Recognition of a rhodanese-like protein by a helical minibinder

The target was a rhodanese-like domain-containing protein from Myxococcota: MRSSSPRVPRRAFVAGALSVALAACKKGDDTATEASIGPLLAPSALAARVDDIKGGKVAVLYVGPDALFGRGHVPGARNVGAVDSEGGRRALSEELAAIPAETDIVLYCGCCPVRSCPNIRPASAALRKLGRANAHVLDLPTRFSTDWSDKGYPVERS

The starting design was a minibinder of 92 residues: GKKLNEEEQKVFARFMKNNGDKFDEDAVAEIYEMVTNGEDADEDLIVEFIAMLESFESRYRKELEEGEDDEEAREDIEIFDQLKKILERFLQ

This is the structural model for those sequences.
């Protein structure tokens, strides 16, 4: 069984918990996320570097569902697609072969909260195996439309 | 007007009970309000939500094919399939 832990209801923010304990849980959650998928990058930080994406200093790899890519994506993003198949892993490897080793890589999915997105972890693991363990993951806490488009950041459509 | 019937409301309740912390809570609430009222079909939100459900479902199906015995994943796949059918009515 993948999950052996009992489920905890959302309302189990226990009264009686000290503010120190709550703060520690919050910090632990952020640390566990970065240990699981790699360092997070704020959307505003990536938006400030759109020219670097187009100029090749930052490579943005989209690993989410195809249906959403054409409806809006980070300008210059490369549509790798889901990396949980042999074809997807091959596509990632081919994209990386064209990217210099010193190029900053940013990974994103956009379908889902970054903490729970099923597409990010396989892609992050594949990047680690291919020598790109320092890649960042775009921090979209809810979804691309809310955390990028609605903030007024540039959007490319295809 | 394509209001949820009682059975469909139960599907949403099961979804929220099992998966509310994996999804954007505000998006789920918007979808639920939209389908309950039946008037304002936001096709972009529906397409996004269906794509999200399909992403999780695809991951869960792959894990089951790889030999994981996960009853929660099987239940979620059934719930997601039922939700997608409900939401597809609002794209028609």
């Amino acid at each position: 069984m993948r999950s052996s832990s009992p489920r905890v209801p959302r309302r189990a923010f226990v009264a009686g918990a000290l503010s120190v304990a709550l703060a520690a849980c919050k910090k632990g959650d952020d640390t566990a996320t970065e240990a699981s998928i790699g360092p997070l990058l704020a959307p505003s930080a990536l938006a400030a570097r759109v020219d670097d994406i187009k100029g090749g200093k930052v490579a943005v790899l989209y690993v989410g569902p195809d249906a959403l890519f054409g409806r809006g994506h980070v300008p210059g993003a490369r549509n790798v697609g889901a990396v949980d198949s042999e074809g997807g892993r091959r596509a990632l490897s081919e994209e990386l072969a064209a990217i210099p080793a010193e190029t900053d890589i940013v990974l994103y999915c956009g379908c889902c909260p970054v903490r729970s997105c099923p597409n990010i972890r396989p892609a992050s693991a594949a990047l680690r195996k291919l020598g790109r363990a320092n890649a960042h993951v775009l921090d979209l806490p809810t979804r691309f439309s809310t955390d990028w488009s609605d903030k007024g950041y540039p959007v490319e459509r295809s | 007007g394509k209001k949820l019937n009682e059975e469909e409301q139960k599907v949403f309740a099961r979804f929220m009970k099992n998966n509310g912390d994996k999804f954007d809570e505000d998006a789920v609430a918007e979808i639920y309000e939209m389908v309950t009222n039946g008037e304002d079909a936001d096709e972009d939100l529906i397409v996004e939500f269906i794509a999200m459900l399909e992403s999780f479902e695809s991951r869960y199906r792959k894990e089951l094919e790889e030999g994981e015995d996960d009853e929660e994943a099987r239940e979620d796949i059934e719930i997601f399939d039922q939700l997608k059918k409900i939401l597809e009515r609002f794209l028609q």

The site had a largely nonpolar middle, formed by target Pro65, Leu68, Cys112 and Pro118, bordered by the charged Arg71, Asp84 and Arg143. The binder laid its third helix across this surface, with Ala51, Met52 and Phe56 on the nonpolar part. Binder Asp44 formed a salt bridge with target Arg71, while binder Glu48 and the loop residue Asp24 both paired with target Arg143.

All structures and binding effects described here were computed rather than measured, and they may be mistaken. Each variant was made from the incumbent, the best design up to that point, and every replacement was in the binder.

1. The first variant combined Lys22Phe with Val47Glu. Lys22, in a loop, had made a backbone hydrogen bond with target Ser116, and Val47, in helix 3, had rested against target Arg71. The pair was predicted to weaken binding. Phe22 kept the backbone bond, and Glu47 formed a salt bridge with Arg71 as the binder shifted. An exposed ion pair may not repay the cost of shedding water, although either replacement could have caused the loss.

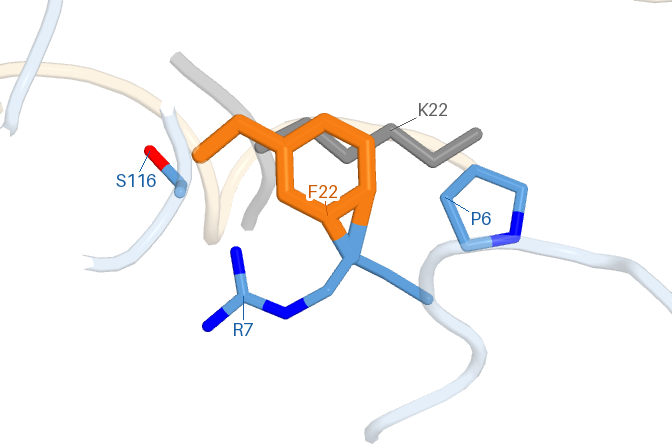
Lys22Phe is shown near target Pro6, Arg7 and Ser116, with the old side chain gray, the new one orange and the target's residues blue. These views use one predicted model apiece and draw its polar contacts as dashes; the text counts only contacts that most of the models share.

2. Met16Gln, in helix 1, and Asn18Asp, in the following loop, replaced residues that had no lasting contact with the target. Predicted binding was essentially unchanged, and the starting design remained the incumbent. Neither new residue engaged the target, which probably explains the indifference. A shift in pose let binder Asp76 pair with target Arg7, to no evident benefit.

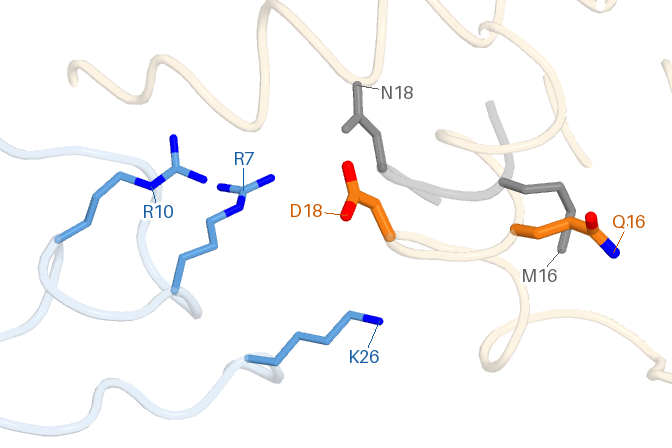
Asn18Asp and Met16Gln are shown with target Arg7, Arg10 and Lys26.

3. Asp21Glu lengthened a loop residue that had no steady partner, and Lys62Arg changed a helix 3 residue that lay against target Asp84. Together they were predicted to strengthen binding, and the variant became the incumbent. In the adjusted pose, Arg62 made a salt bridge with Asp84, hydrogen-bonded to its backbone and also touched target Ser85, while Glu21 remained unengaged. Arginine's broad guanidinium group can reach several acceptors at once, making it the likelier source of the gain, though it was not tested alone.

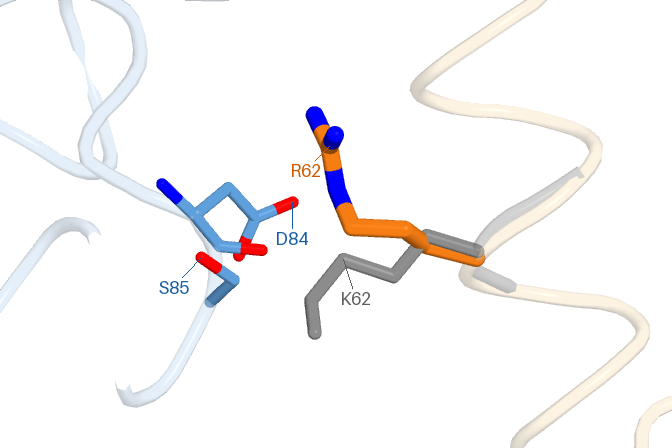
Lys62Arg is shown beside target Asp84 and Ser85, with the old binder laid onto the new pose.

4. Glu43Leu and Phe56Leu both fell in helix 3. Glu43 had only grazed target Arg71, whereas Phe56 had covered target Cys112, Ser116 and Pro118. Predicted binding was far weaker. No reliable pose emerged, so the leucines could not be assigned contacts. Losing the broad aromatic face was a plausible cause, but so was removing a negative charge near an arginine.

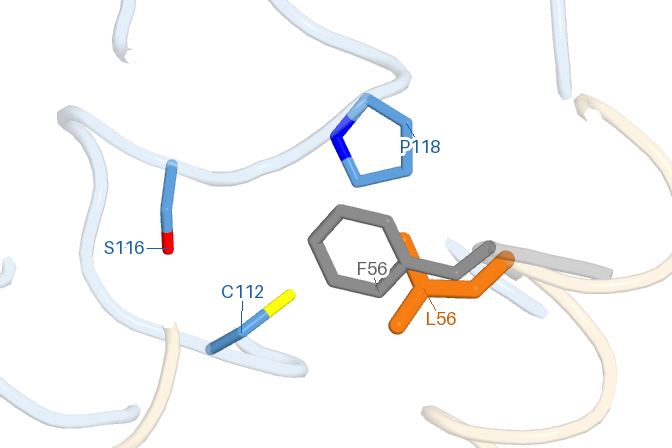
Phe56Leu is shown with target Cys112, Ser116 and Pro118, the variant being laid onto the earlier pose.

5. Ala51Leu and Met52Phe enlarged neighboring residues in helix 3, where Ala51 had sat on target Pro65 and Leu68, and Met52 on target Cys112. The replacements were predicted to be harmless but brought no advantage and were not kept. Leu51 touched target Ala67 and Leu68, and Phe52 stayed on Cys112. The binder appeared to accommodate the bulk by moving, trading one contact for another.

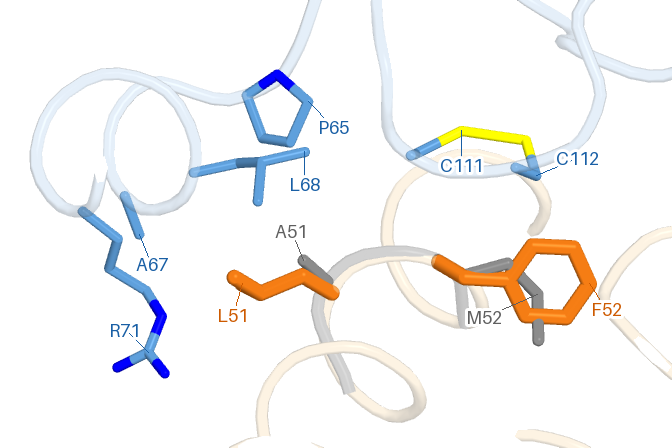
Ala51Leu and Met52Phe are shown among target Pro65, Ala67, Leu68, Arg71, Cys111 and Cys112.

6. Ala51Trp put a still larger group at the position facing target Pro65 and Leu68, and Arg59Tyr replaced a helix 3 residue that leaned on target Pro118. This combination was computed to be unfavorable. Trp51 reached target Ala67, Leu68 and Arg71, Tyr59 remained on Pro118, and binder Asp44 and Glu48 made new contacts with Arg71. The indole may have pushed the helix out of its preferred seat despite these additions, though the lost charge at binder position 59 could also have mattered.

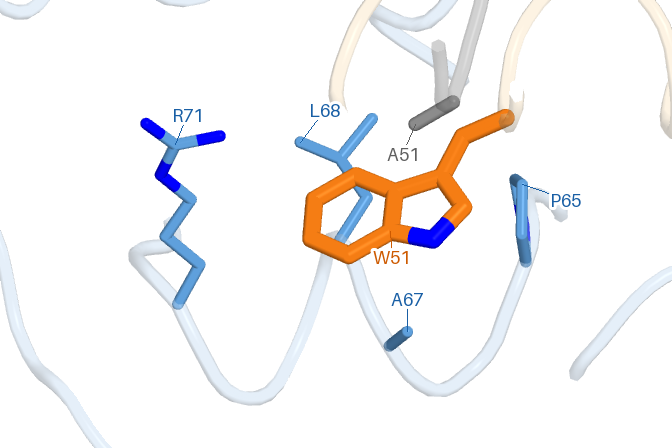
Ala51Trp is shown with target Pro65, Ala67, Leu68 and Arg71.

7. Lys22Ile was paired with Met52Ala. The lysine had supplied a backbone hydrogen bond to target Ser116, and the methionine had lain against target Cys112. The variant was predicted to boost binding and became the incumbent. Ile22 only brushed target Cys111, Cys112 and Pro113, and Ala52 lightly touched the same cysteines. Elsewhere, binder Glu21 took over the backbone bond to Ser116, and binder Ser58 gained a hydrogen bond to target Asp84. The benefit may have come from letting the binder settle differently, but the two replacements could not be credited separately.

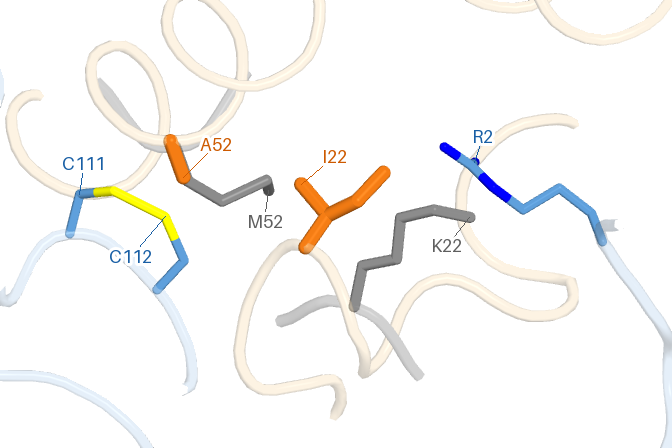
Lys22Ile and Met52Ala are shown near target Arg2, Cys111 and Cys112, with the old binder laid onto the new pose.

8. Ser55Met and Phe56His altered adjacent helix 3 residues. Ser55 had touched target Pro118 and hydrogen-bonded to target Asn119, while Phe56 had spanned target Cys112, Ser116 and Pro118. Predicted binding stayed about level, and the incumbent stood. Met55 spread over target Gly64, Pro65, Cys109, Cys111 and Pro118, but His56 retained only Pro118, and binder Ser58 lost its bond to target Asp84. The added packing may have roughly offset the lost interactions.

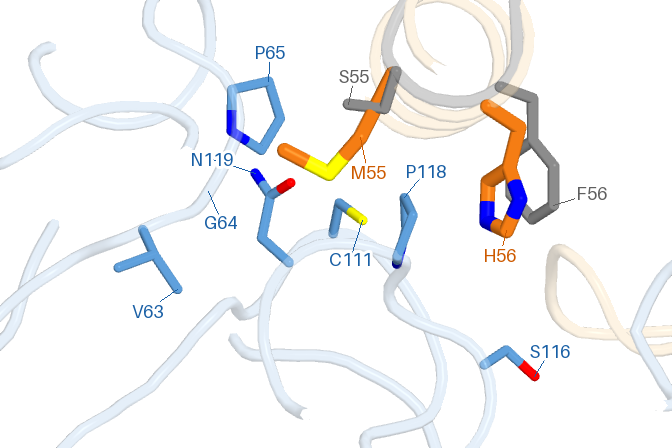
Ser55Met and Phe56His are shown with target residues including Gly64, Pro65, Cys111, Pro118 and Asn119.

9. Glu25Lys reversed the charge of a helix 2 residue with no steady target contact, and Leu45Ile reshaped a helix 3 residue that skimmed target Arg143. They were predicted to diminish binding. Ile45 packed against Arg143, but binder Phe23 lost its own contact there, and the backbone bond to target Ser116 passed from binder Glu21 to Ile22. A positive charge beside binder Asp24 may have made the loop a poorer partner for Arg143, or the branched isoleucine may have displaced it.

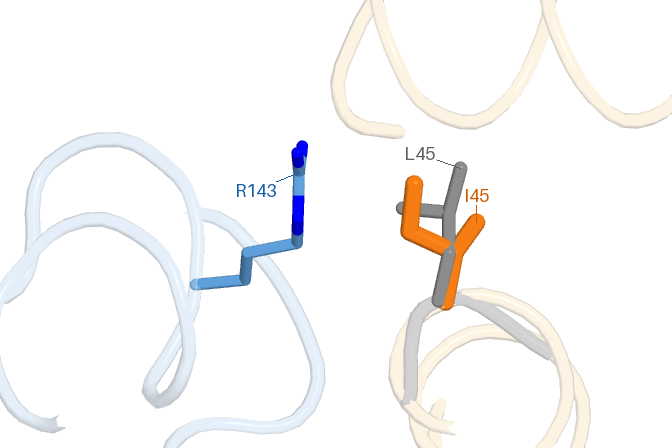
Leu45Ile is shown beside target Arg143, with the old binder laid onto the new pose.

10. Phe56His and Arg59Tyr changed two residues that shared target Pro118, with Phe56 also reaching target Cys112 and Ser116. The pair was computed to be neutral and was not adopted. Both new rings lay against Pro118 alone, and the bond between binder Ser58 and target Asp84 disappeared. Aromatic rings often stack well on proline, which may explain the tolerance. The result also pointed to tryptophan as the likelier liability in variant 6.

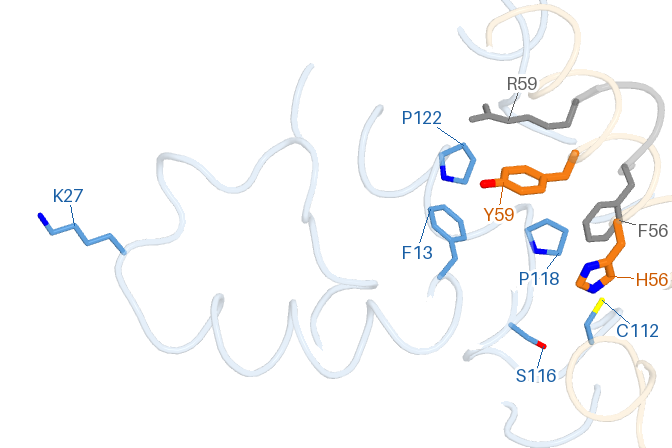
Phe56His and Arg59Tyr are shown with target residues including Cys112, Ser116, Pro118 and Pro122.

11. Glu21Arg accompanied Phe56Trp. In the incumbent, Glu21 had formed a salt bridge with target Arg7 and met target Ser116 through packing and a backbone bond, while Phe56 had covered target Cys112, Ser116 and Pro118. Little changed in predicted binding, so neither replacement was retained. Arg21 kept only the backbone bond, Trp56 touched Ser116 and Pro118, and binder Ser55 no longer packed against that proline. The salt bridge therefore seemed dispensable, unless the larger ring compensated for it.

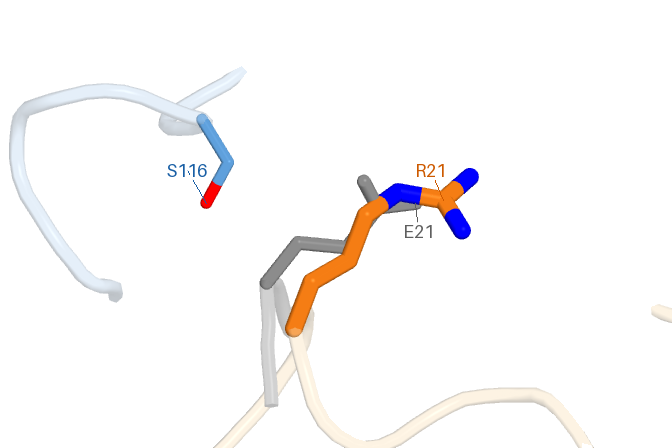
Glu21Arg is shown beside target Ser116, with the old binder laid onto the new pose.

12. Glu48Gln neutralized the helix 3 residue that paired with target Arg143 and hydrogen-bonded to target Ser145, and Phe80Leu changed a helix 4 residue with no steady target contact. The variant was predicted to weaken binding greatly. Gln48 still touched and hydrogen-bonded to Arg143, but the salt bridge and the Ser145 bond were gone. Binder Phe23 also left Arg143, and binder Glu21 lost its backbone bond to target Ser116. Because glutamine nearly matches glutamate in shape, the charge seemed important, although Leu80 might have disturbed the binder's own packing.

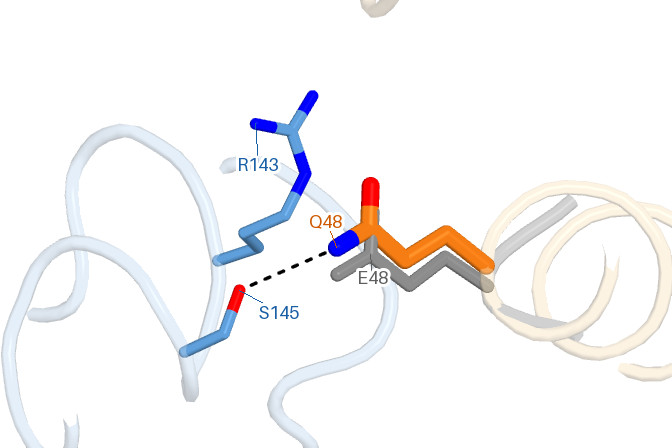
Glu48Gln is shown with target Arg143 and Ser145, the old binder being laid onto the new pose.

13. Glu21Asp and Glu25Asp shortened two acidic side chains. Glu21 had engaged target Arg7 and Ser116, whereas Glu25 had no regular partner. Predicted binding was weaker. Asp21 merely grazed target Val8, binder Phe23 left target Arg143, and binder Ser58 lost its bond to target Asp84. New packing by binder Leu45 and Glu48 apparently did not compensate. With charge conserved, side-chain reach or local backbone preference was the likelier explanation.

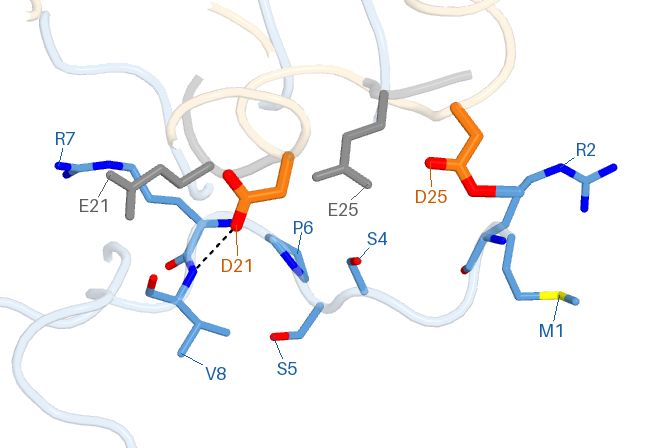
Glu21Asp and Glu25Asp are shown near target residues including Arg7 and Val8, with the old binder laid onto the new pose.

14. Glu54Gln removed a helix 3 charge that had no steady target contact, and Phe56His again replaced the ring lying on target Cys112, Ser116 and Pro118. The pair was predicted to be harmful. Gln54 stayed unengaged and His56 touched only Pro118. Binder Phe23 and Ser58 lost their respective contacts with target Arg143 and Asp84, and the Ser116 bond moved from binder Glu21 to Ile22. Histidine had been tolerated in other pairings, so suspicion fell on Gln54 or the combination, but direct contacts did not explain why.

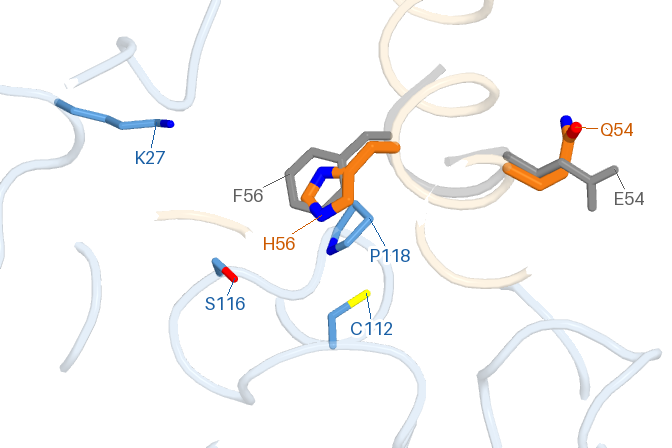
Phe56His and Glu54Gln are shown with target Lys27, Cys112, Ser116 and Pro118.

15. Glu48Val replaced the partner of target Arg143 and Ser145, and Glu72Lys reversed a helix 4 charge that lay against target Met1. The outcome was computed to be unfavorable. Val48 packed against target Leu68 and Cys111 instead, and Lys72 found no lasting partner. Binder Ala52 gained packing on the target's cysteines, but binder Phe23 left Arg143 and binder Ser55 left target Pro118. Nonpolar contact seemed a poor substitute for the glutamate's polar bonds, though the lysine may have contributed.

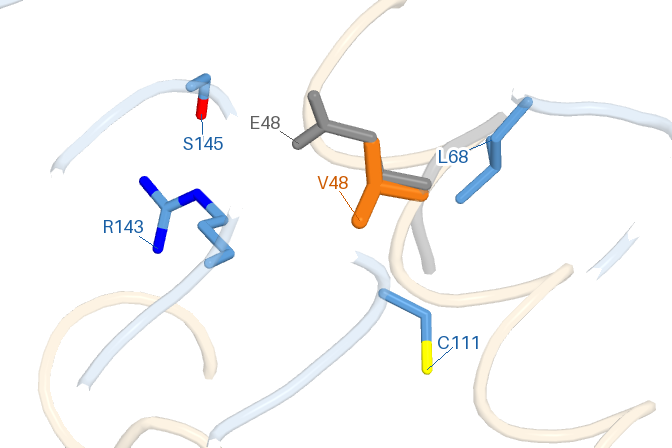
Glu48Val is shown among target Leu68, Cys111, Arg143 and Ser145.

16. Ser55Thr and Phe56Leu changed neighbors on target Pro118, the serine also bonding to target Asn119 and the phenylalanine also touching target Cys112 and Ser116. They were predicted to diminish binding. The binder adopted a different pose, with Thr55 on target Ala24 and Pro118, and Leu56 on target Ala24 and Lys27. As in variant 4, leucine at this position coincided with loss of the established pose, suggesting that a flat ring helped seat the helix.

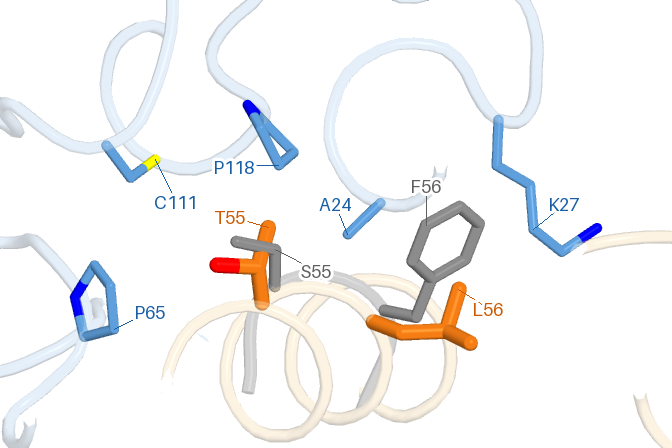
Ser55Thr and Phe56Leu are shown with target Ala24, Lys27, Pro65, Cys111 and Pro118, the old binder being laid onto the new pose.

The best design overall was variant 7, which carried Asp21Glu, Lys22Ile, Met52Ala and Lys62Arg. Its interface was modelled with confidence, and its predicted binding was far stronger than that of the starting design.

Its sequence was: GKKLNEEEQKVFARFMKNNGEIFDEDAVAEIYEMVTNGEDADEDLIVEFIAALESFESRYRRELEEGEDDEEAREDIEIFDQLKKILERFLQ

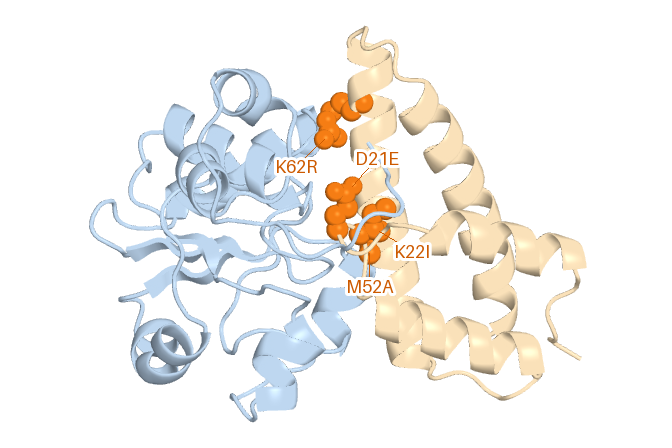
The whole final complex is shown with the target pale blue, the binder pale orange and the side chains that differ from the start as orange spheres.

The predictions favored a binder whose third helix matched the charges around the site. Binder Glu48 and Asp24 paired with target Arg143, binder Asp44 with target Arg71, and binder Arg62 with target Asp84. Over the nonpolar middle, alanines sufficed at binder positions 51 and 52, and added bulk brought no predicted gain. Target Pro118 was best served by an aromatic ring at binder position 56, flanked by Ser55 and Arg59. In the binder's loop, the favored arrangement had Glu21 bonded to target Ser116 and Phe23 against target Arg143, a contact repeatedly lost when predicted binding fell.

The predictions argued against removing the acid at binder position 48, placing leucine at 56 or placing tryptophan at 51. Because replacements always came in pairs, each of these preferences remained an inference.